Researcher: The target is phosphatidylethanolamine-binding protein, possibly a single domain of it: MALRITSPDFSDGEVIPKKFTCDAQDVSPKLEWKGPPANTESFALIMDDPDAPGGTWVHWVLYDVPADGRELPEKLPSQEQLASGSRQGRNDFGKIGYGGPCPPPGKPHRYFFKLYALDTKLNLKPGVTKADLERTMKSHIVAQAELVGKYGR

The starting design is a 71-residue minibinder: MSLRFSERELERFLRELARLAREAERRGDRESLELFRWLYRRLSKAIRSGPVEKINYFAAGAAQHIREARR

In silico complex, binder last:
Amino acid sequence: MALRITSPDFSDGEVIPKKFTCDAQDVSPKLEWKGPPANTESFALIMDDPDAPGGTWVHWVLYDVPADGRELPEKLPSQEQLASGSRQGRNDFGKIGYGGPCPPPGKPHRYFFKLYALDTKLNLKPGVTKADLERTMKSHIVAQAELVGKYGR
Amino acid sequence: MSLRFSERELERFLRELARLAREAERRGDRESLELFRWLYRRLSKAIRSGPVEKINYFAAGAAQHIREARR
Repeated sequence: MALRITSPDFSDGEVIPKKFTCDAQDVSPKLEWKGPPANTESFALIMDDPDAPGGTWVHWVLYDVPADGRELPEKLPSQEQLASGSRQGRNDFGKIGYGGPCPPPGKPHRYFFKLYALDTKLNLKPGVTKADLERTMKSHIVAQAELVGKYGR
Repeated sequence: MSLRFSERELERFLRELARLAREAERRGDRESLELFRWLYRRLSKAIRSGPVEKINYFAAGAAQHIREARR
């Protein structure tokens, strides 16, 4: 089975519940995955919105998620270094960790939760950006998967 | 990294959003009214309290929708 990411809170292509958005608690959703390659040494995750005004807007950057990890719990703390060993980067709101959907009224935006299985731990300093993560992980990606949620007001 | 828009541009966006909201209300366009009021409130709050990234986020939205309204 190939790498696959899901959430118990919404199905691929479906609406992200308000709880996880700027319209409510703005906490991260629970995510789960299966089927990583045997040579996986860590995971990275990037959540972004390609439909944002002015171009893709980065909502969440994670890396060094442990190789034996298969989930991210709901409501991860906004910390650079997590107890699990995972690290969080800086989103485009200028904050560490998760920033939820916040589109203007009208057409729903698509939010891509992109999961990467890597053949190494990156050991990057906490607080890196999507660009830094992508540059560093490019030659180490052994599988990837995505989950898409929609949100509109 | 700083502000993507000057202070004068931000003031103009707020004036334009308010104007567009009044016009939408006058013609009964509920969807446009909701959009322009939302953008005005969010951009105004971001200008007062930051951070710069939120100002840039909501100002980019304002700029886009003002341009689309001029079509």

Where does it sit?

Modeller: Mostly against loops. Binder helix 2 meets the target's proline-rich stretch from Cys102 to Pro105, along with Asp23 and Arg153. Helix 3 reaches target Pro53, the loop around Phe93, and Trp57 on a strand. Every structure and binding outcome here is a computational prediction, not a measurement.

Researcher: The first trial is Ala60→Glu, in helix 3, where the alanine rests against target Pro53. What happens?

Modeller: The modelled interface improves, making this the incumbent, the design that the next mutations build on. Glu60 keeps target Pro53 and adds Gly54, probably through its longer reach.

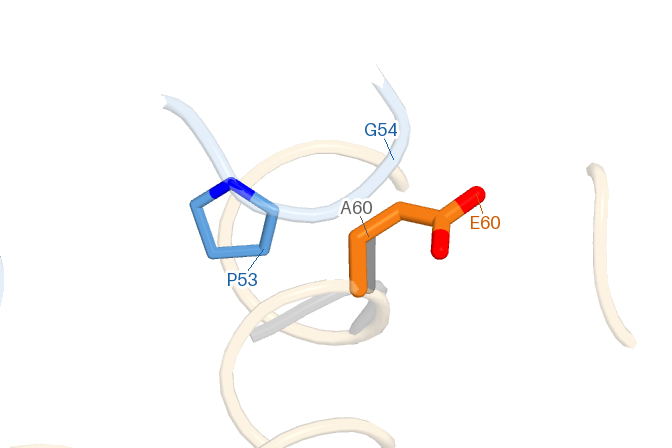
Ala60→Glu beside target Pro53 and Gly54, with the old side chain gray, the new one orange and target residues blue. Only one of the repeated predictions is pictured each time, with dashes for its possible hydrogen bonds; the text follows the consensus of the predictions, so the two can differ.

Researcher: What about Arg42→Glu + Glu60→His? Arg42, in helix 2, lies near the similarly charged target Arg153, while Glu60 touches target Pro53 and Gly54.

Modeller: The modelled interface deteriorates sharply, leaving no reliable placement. Glu42 may repel target Asp23, the arginine's salt-bridge partner in the starting design, but the histidine could also be responsible.

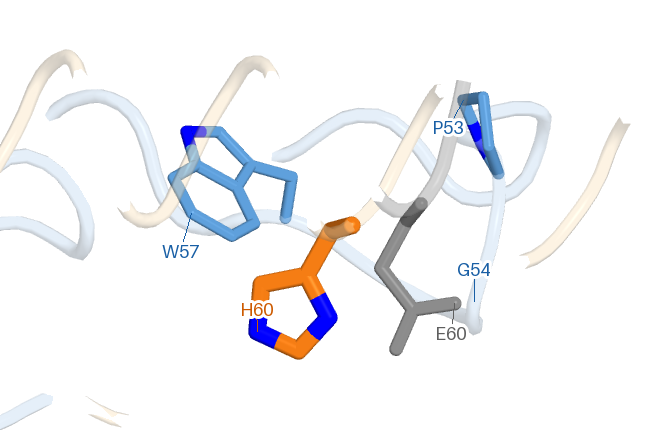
Glu60→His with target Pro53, Gly54 and Trp57.

Researcher: And Trp38→Phe? This helix 2 tryptophan covers target Cys102 through Pro105, plus Arg153.

Modeller: The modelled interface deteriorates. The smaller ring gives up target Cys102 and Pro103, and binder Phe58 also loses Cys102, so reduced packing is the likely cause.

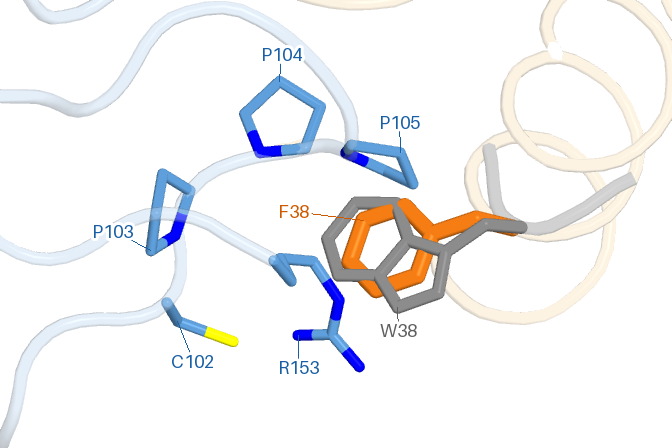
Trp38→Phe with target Cys102 through Pro105 and Arg153.

Researcher: Next is Glu53→Met + Glu60→Trp. Glu53, in helix 3, lies against target Asp92, Phe93 and Gly94, and Glu60 against target Pro53 and Gly54.

Modeller: There is a large deterioration, and the binder's modelled position becomes uncertain. Tryptophan may be too bulky there, though the two effects cannot be separated.

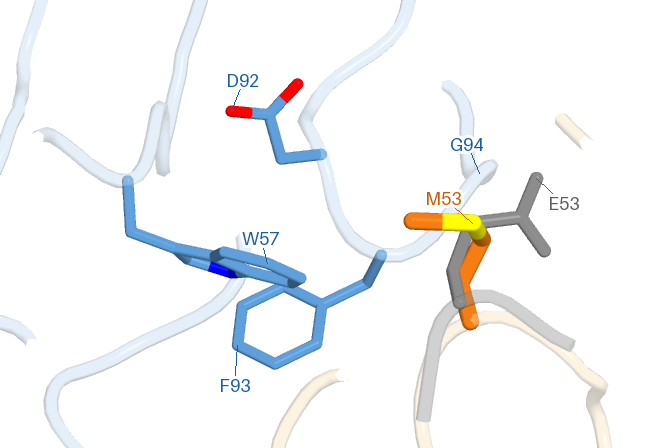
Glu53→Met with target Trp57, Asp92, Phe93 and Gly94.

Researcher: How does Trp38→Tyr fare, replacing the ring on target Cys102 through Pro105 and Arg153?

Modeller: The modelled interface deteriorates severely, with no dependable arrangement. Since phenylalanine costs less, tyrosine's hydroxyl may be poorly accommodated against these prolines.

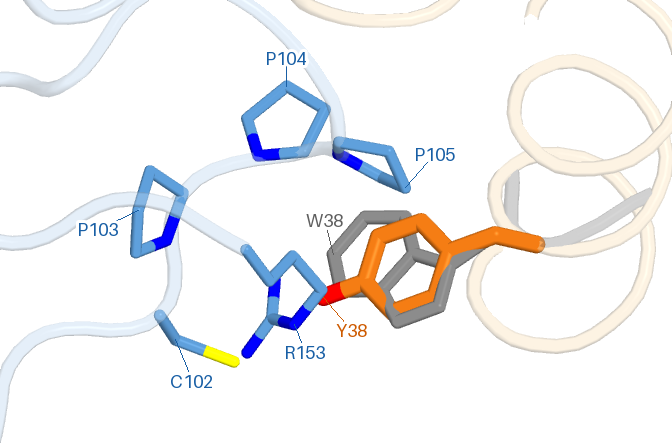
Trp38→Tyr laid onto the earlier pose, with target Cys102 through Pro105 and Arg153.

Researcher: And Leu39→Val, where the helix 2 leucine only grazes target Pro104?

Modeller: The modelled interface deteriorates. Valine grazes the same residue, so contacts don't explain it; its branched side chain may suit the helix less well.

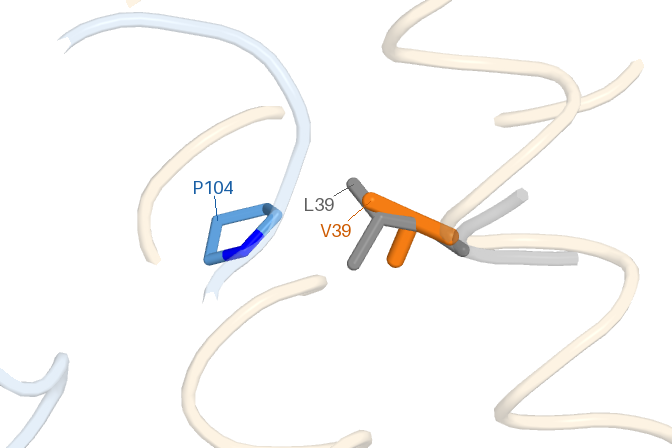
Leu39→Val with target Pro104.

Researcher: Glu34→Phe + Arg42→Met changes two helix 2 residues, the first touching target Pro105, the second near target Arg153. What follows?

Modeller: A steep deterioration of the modelled interface, with no trustworthy placement. One or both sites may prefer a charged side chain to a hydrophobic one.

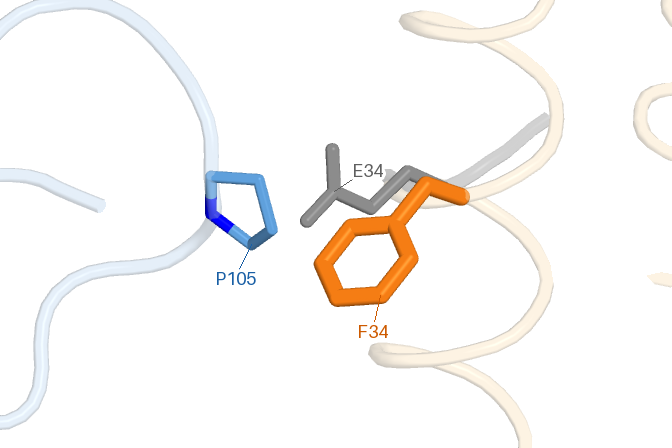
Glu34→Phe laid onto the earlier pose, with target Pro105.

Researcher: What about Met1→Gln + Glu53→Gly? Met1, in the opening loop, has no consistent target contact, while Glu53 meets target Asp92, Phe93 and Gly94.

Modeller: The modelled interface improves, and both mutations join Glu60 in the incumbent. Gln1 has no consistent partner either, Gly53 just brushes target Trp57, Asp92 and Phe93, and binder Leu35 loses target Pro105. Removing a negative charge beside target Asp92 may help, but neither mutation is tested alone.

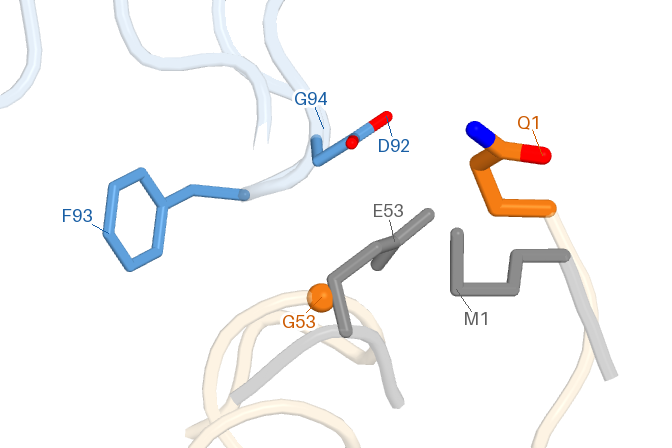
Met1→Gln + Glu53→Gly with target Asp92, Phe93 and Gly94.

Researcher: Next is Pro51→Asp + Gly53→Glu. The loop proline lightly touches target Phe93, and the glycine brushes target Trp57, Asp92 and Phe93.

Modeller: Here the modelled interface deteriorates greatly, and the binder cannot be placed with confidence. Two added acids near target Asp92 could be repulsive.

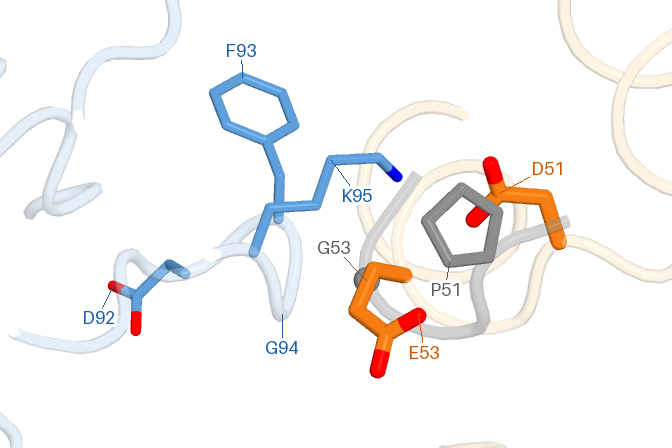
Pro51→Asp + Gly53→Glu with target Asp92 through Lys95.

Researcher: And Trp38→Phe + Pro51→Asp? The tryptophan still covers target Cys102 through Pro105 and Arg153, and the proline skims target Phe93.

Modeller: This pair improves the modelled interface and enters the incumbent. Phe38 keeps target Pro104, Pro105 and Arg153, Asp51 forms a salt bridge with target Lys95, and binder Gln1 gains a hydrogen bond to target Gly94's backbone. These polar contacts may outweigh the packing lost with phenylalanine, although Asp51 is never tested alone.

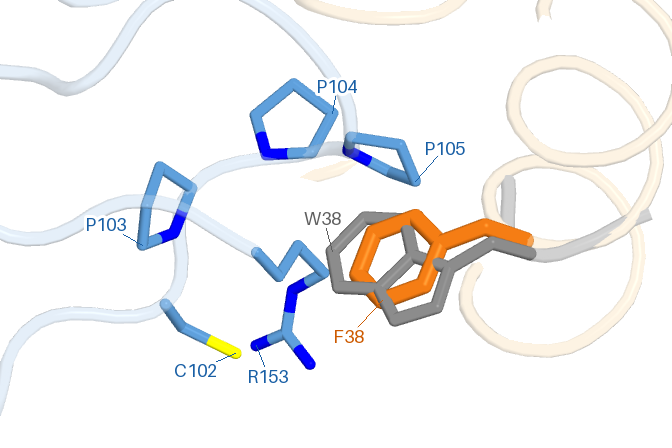
Trp38→Phe with target Cys102 through Pro105 and Arg153.

Researcher: What does Lys54→Glu + Gln64→Lys do in helix 3? Lys54 grazes target Phe93, and Gln64 rests on target Pro53.

Modeller: The modelled interface is about unchanged, so the incumbent stays. Glu54 brushes target Phe93 and Lys95, and Lys64 keeps target Pro53. Binder Glu60 shifts from target Pro53 to Gly54, and binder Arg42 loses its salt bridge with target Asp23. Gains and losses may cancel.

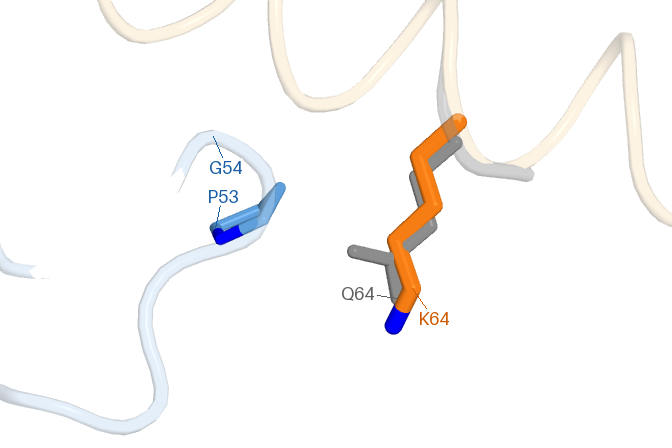
Gln64→Lys with target Pro53 and Gly54.

Researcher: And Lys54→Ala, shortening that side chain at the edge of target Phe93?

Modeller: The modelled interface holds roughly steady, and the incumbent remains. Ala54 makes no lasting target contact, suggesting the lysine contributes little.

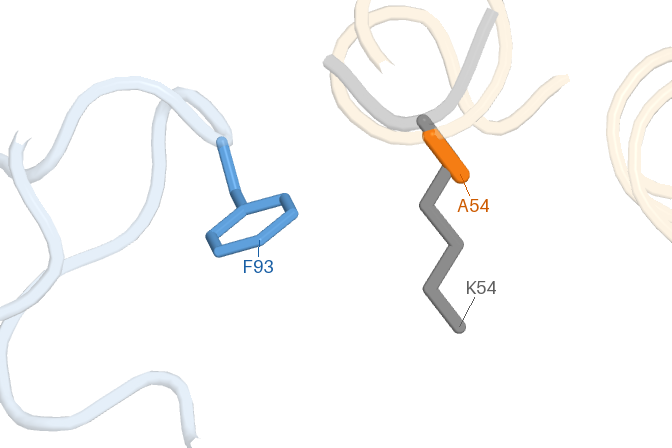
Lys54→Ala with target Phe93.

Researcher: How about Gly61→Asp, where helix 3 just reaches target Pro53?

Modeller: The modelled interface deteriorates sharply. Asp61 meets target Pro53 and Pro104, while binder Gln1, Arg42 and His65 gain contacts with target Gly94, Cys102 and Pro104, respectively. However, Arg42 loses target Asp23, and binder Glu60 loses target Pro53. Aspartate probably displaces the helix where glycine allows a close approach.

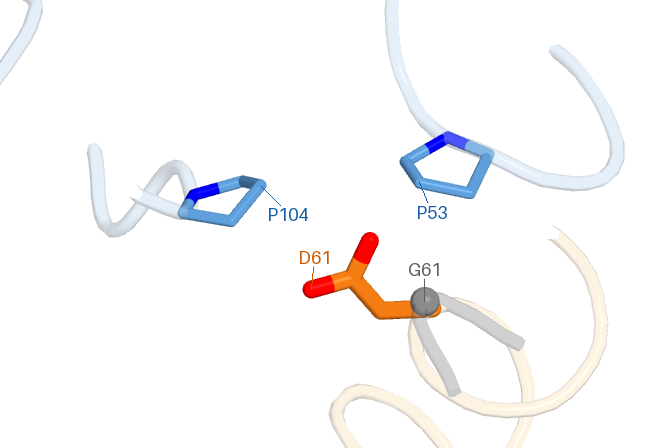
Gly61→Asp with target Pro53 and Pro104.

Researcher: And Gln1→Met + Gly61→Asp? Gln1 hydrogen-bonds to the target backbone at Asp92 and Gly94, and Gly61 skims target Pro53.

Modeller: The deterioration in the modelled interface is again large. Met1 trades those bonds for packing against target Phe93 and Gly94. Asp61 makes the same contacts as before, the same losses recur, and binder Tyr57 loses its hydrogen bond to target Cys102. Aspartate alone could account for the outcome.

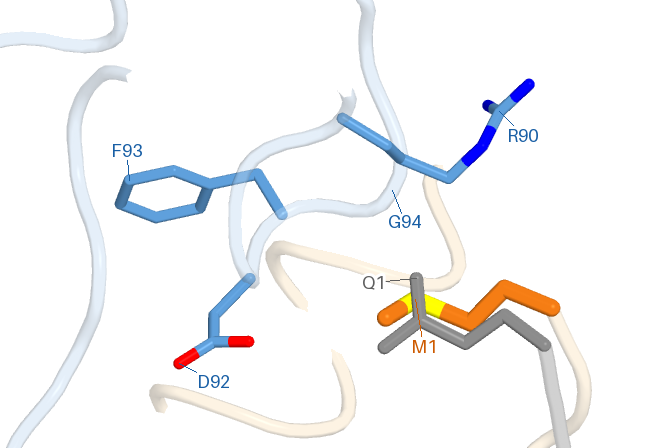
Gln1→Met with target Arg90, Asp92, Phe93 and Gly94.

Researcher: Next is Gly53→Leu + Phe58→Ile, in helix 3. The glycine brushes target Trp57, Asp92 and Phe93, and the ring sits on target Cys102.

Modeller: The modelled interface deteriorates heavily, with no reliable arrangement. Leucine may crowd the target loop, or isoleucine may substitute poorly for the flat ring.

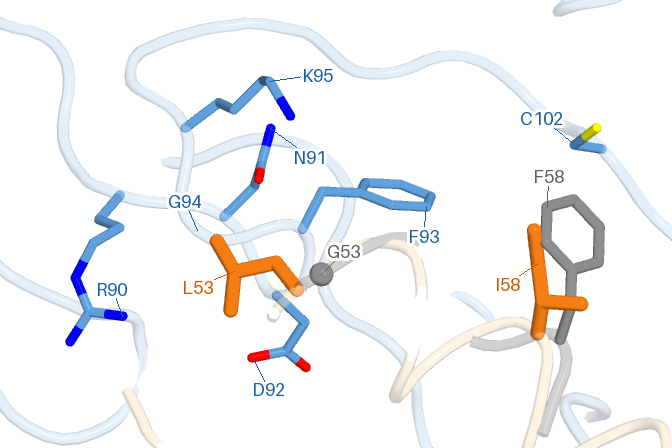
Gly53→Leu + Phe58→Ile laid onto the earlier pose, with target Arg90 through Lys95 and Cys102.

Researcher: What about Arg4→His + Leu39→Ile? Arg4, in the opening loop, lies against target Trp57, and Leu39 grazes target Pro104.

Modeller: With these, the modelled interface deteriorates. Neither replacement keeps a consistent target contact. Histidine may lack the reach, and isoleucine, like valine, branches near the backbone and may suit the helix less well.

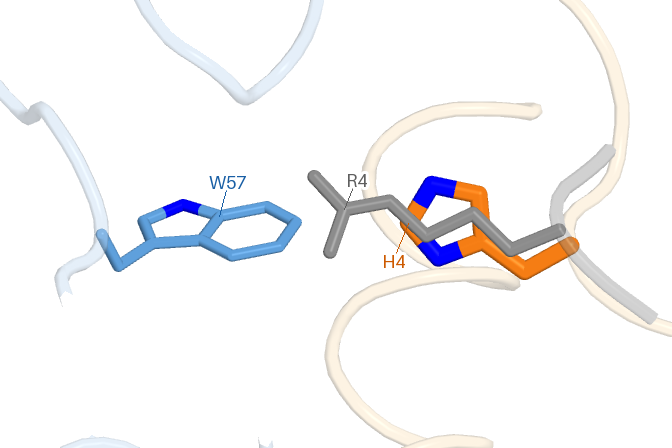
Arg4→His with target Trp57.

Researcher: And Tyr57→Phe + Glu60→Asp? The helix 3 tyrosine touches target Trp57, Phe93 and Cys102, hydrogen-bonding to the cysteine's backbone, while Glu60 touches target Pro53.

Modeller: The modelled interface stays about level, and the incumbent is kept. Phe57 retains the packing without the hydrogen bond, Asp60 touches target Gly54 instead, and binder Arg4 loses target Trp57. The ring seems to matter more than its hydroxyl.

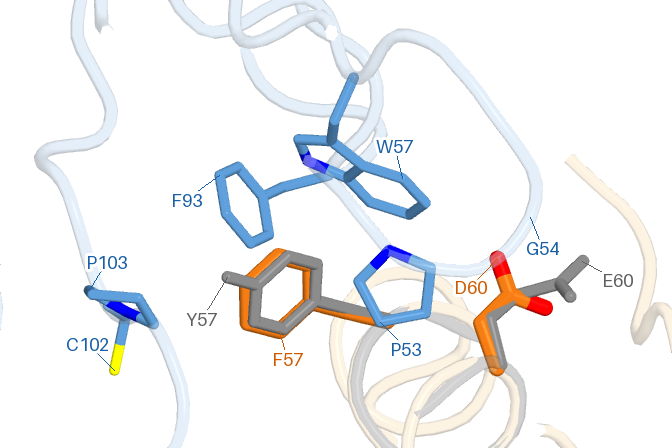
Tyr57→Phe + Glu60→Asp with target Pro53, Gly54, Trp57, Phe93, Cys102 and Pro103.

Researcher: Which design is best overall?

Modeller: The one carrying Met1→Gln + Trp38→Phe + Pro51→Asp + Glu53→Gly + Ala60→Glu. Its modelled interface improves greatly on the start and is confidently predicted. Its sequence is: QSLRFSERELERFLRELARLAREAERRGDRESLELFRFLYRRLSKAIRSGDVGKINYFAEGAAQHIREARR

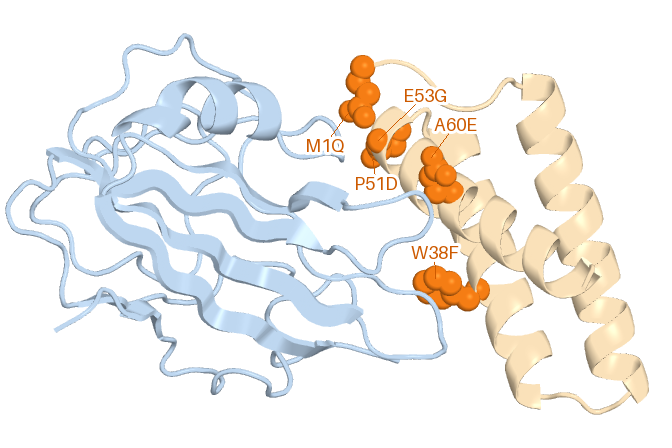
The whole final complex, with the target pale blue, the binder pale orange and side chains that differ from the start as orange spheres.

Researcher: What does this target want from a binder?

Modeller: The predictions favor an aromatic center: binder position 38 against the target's proline-rich loop, 57 against target Trp57, Phe93 and Cys102, and 58 against Cys102. Position 38 takes tryptophan, or phenylalanine when accompanied by Asp51, while 57 appears to accept tyrosine or phenylalanine.

Around that center, they favor complementary charges, with binder Arg42 facing target Asp23 and binder Asp51 facing target Lys95. Binder Gln1 supplies hydrogen bonds to the target backbone, Arg4 reaches target Trp57, and glutamate is preferred to alanine at binder position 60. Position 54 is tolerant.

They also favor keeping glycine at binder positions 53 and 61, and leucine at 39. They argue against binder Tyr38 and Asp61 and, less certainly because those mutations come paired, against large side chains at 53, aromatic rings at 60 and replacing Arg42.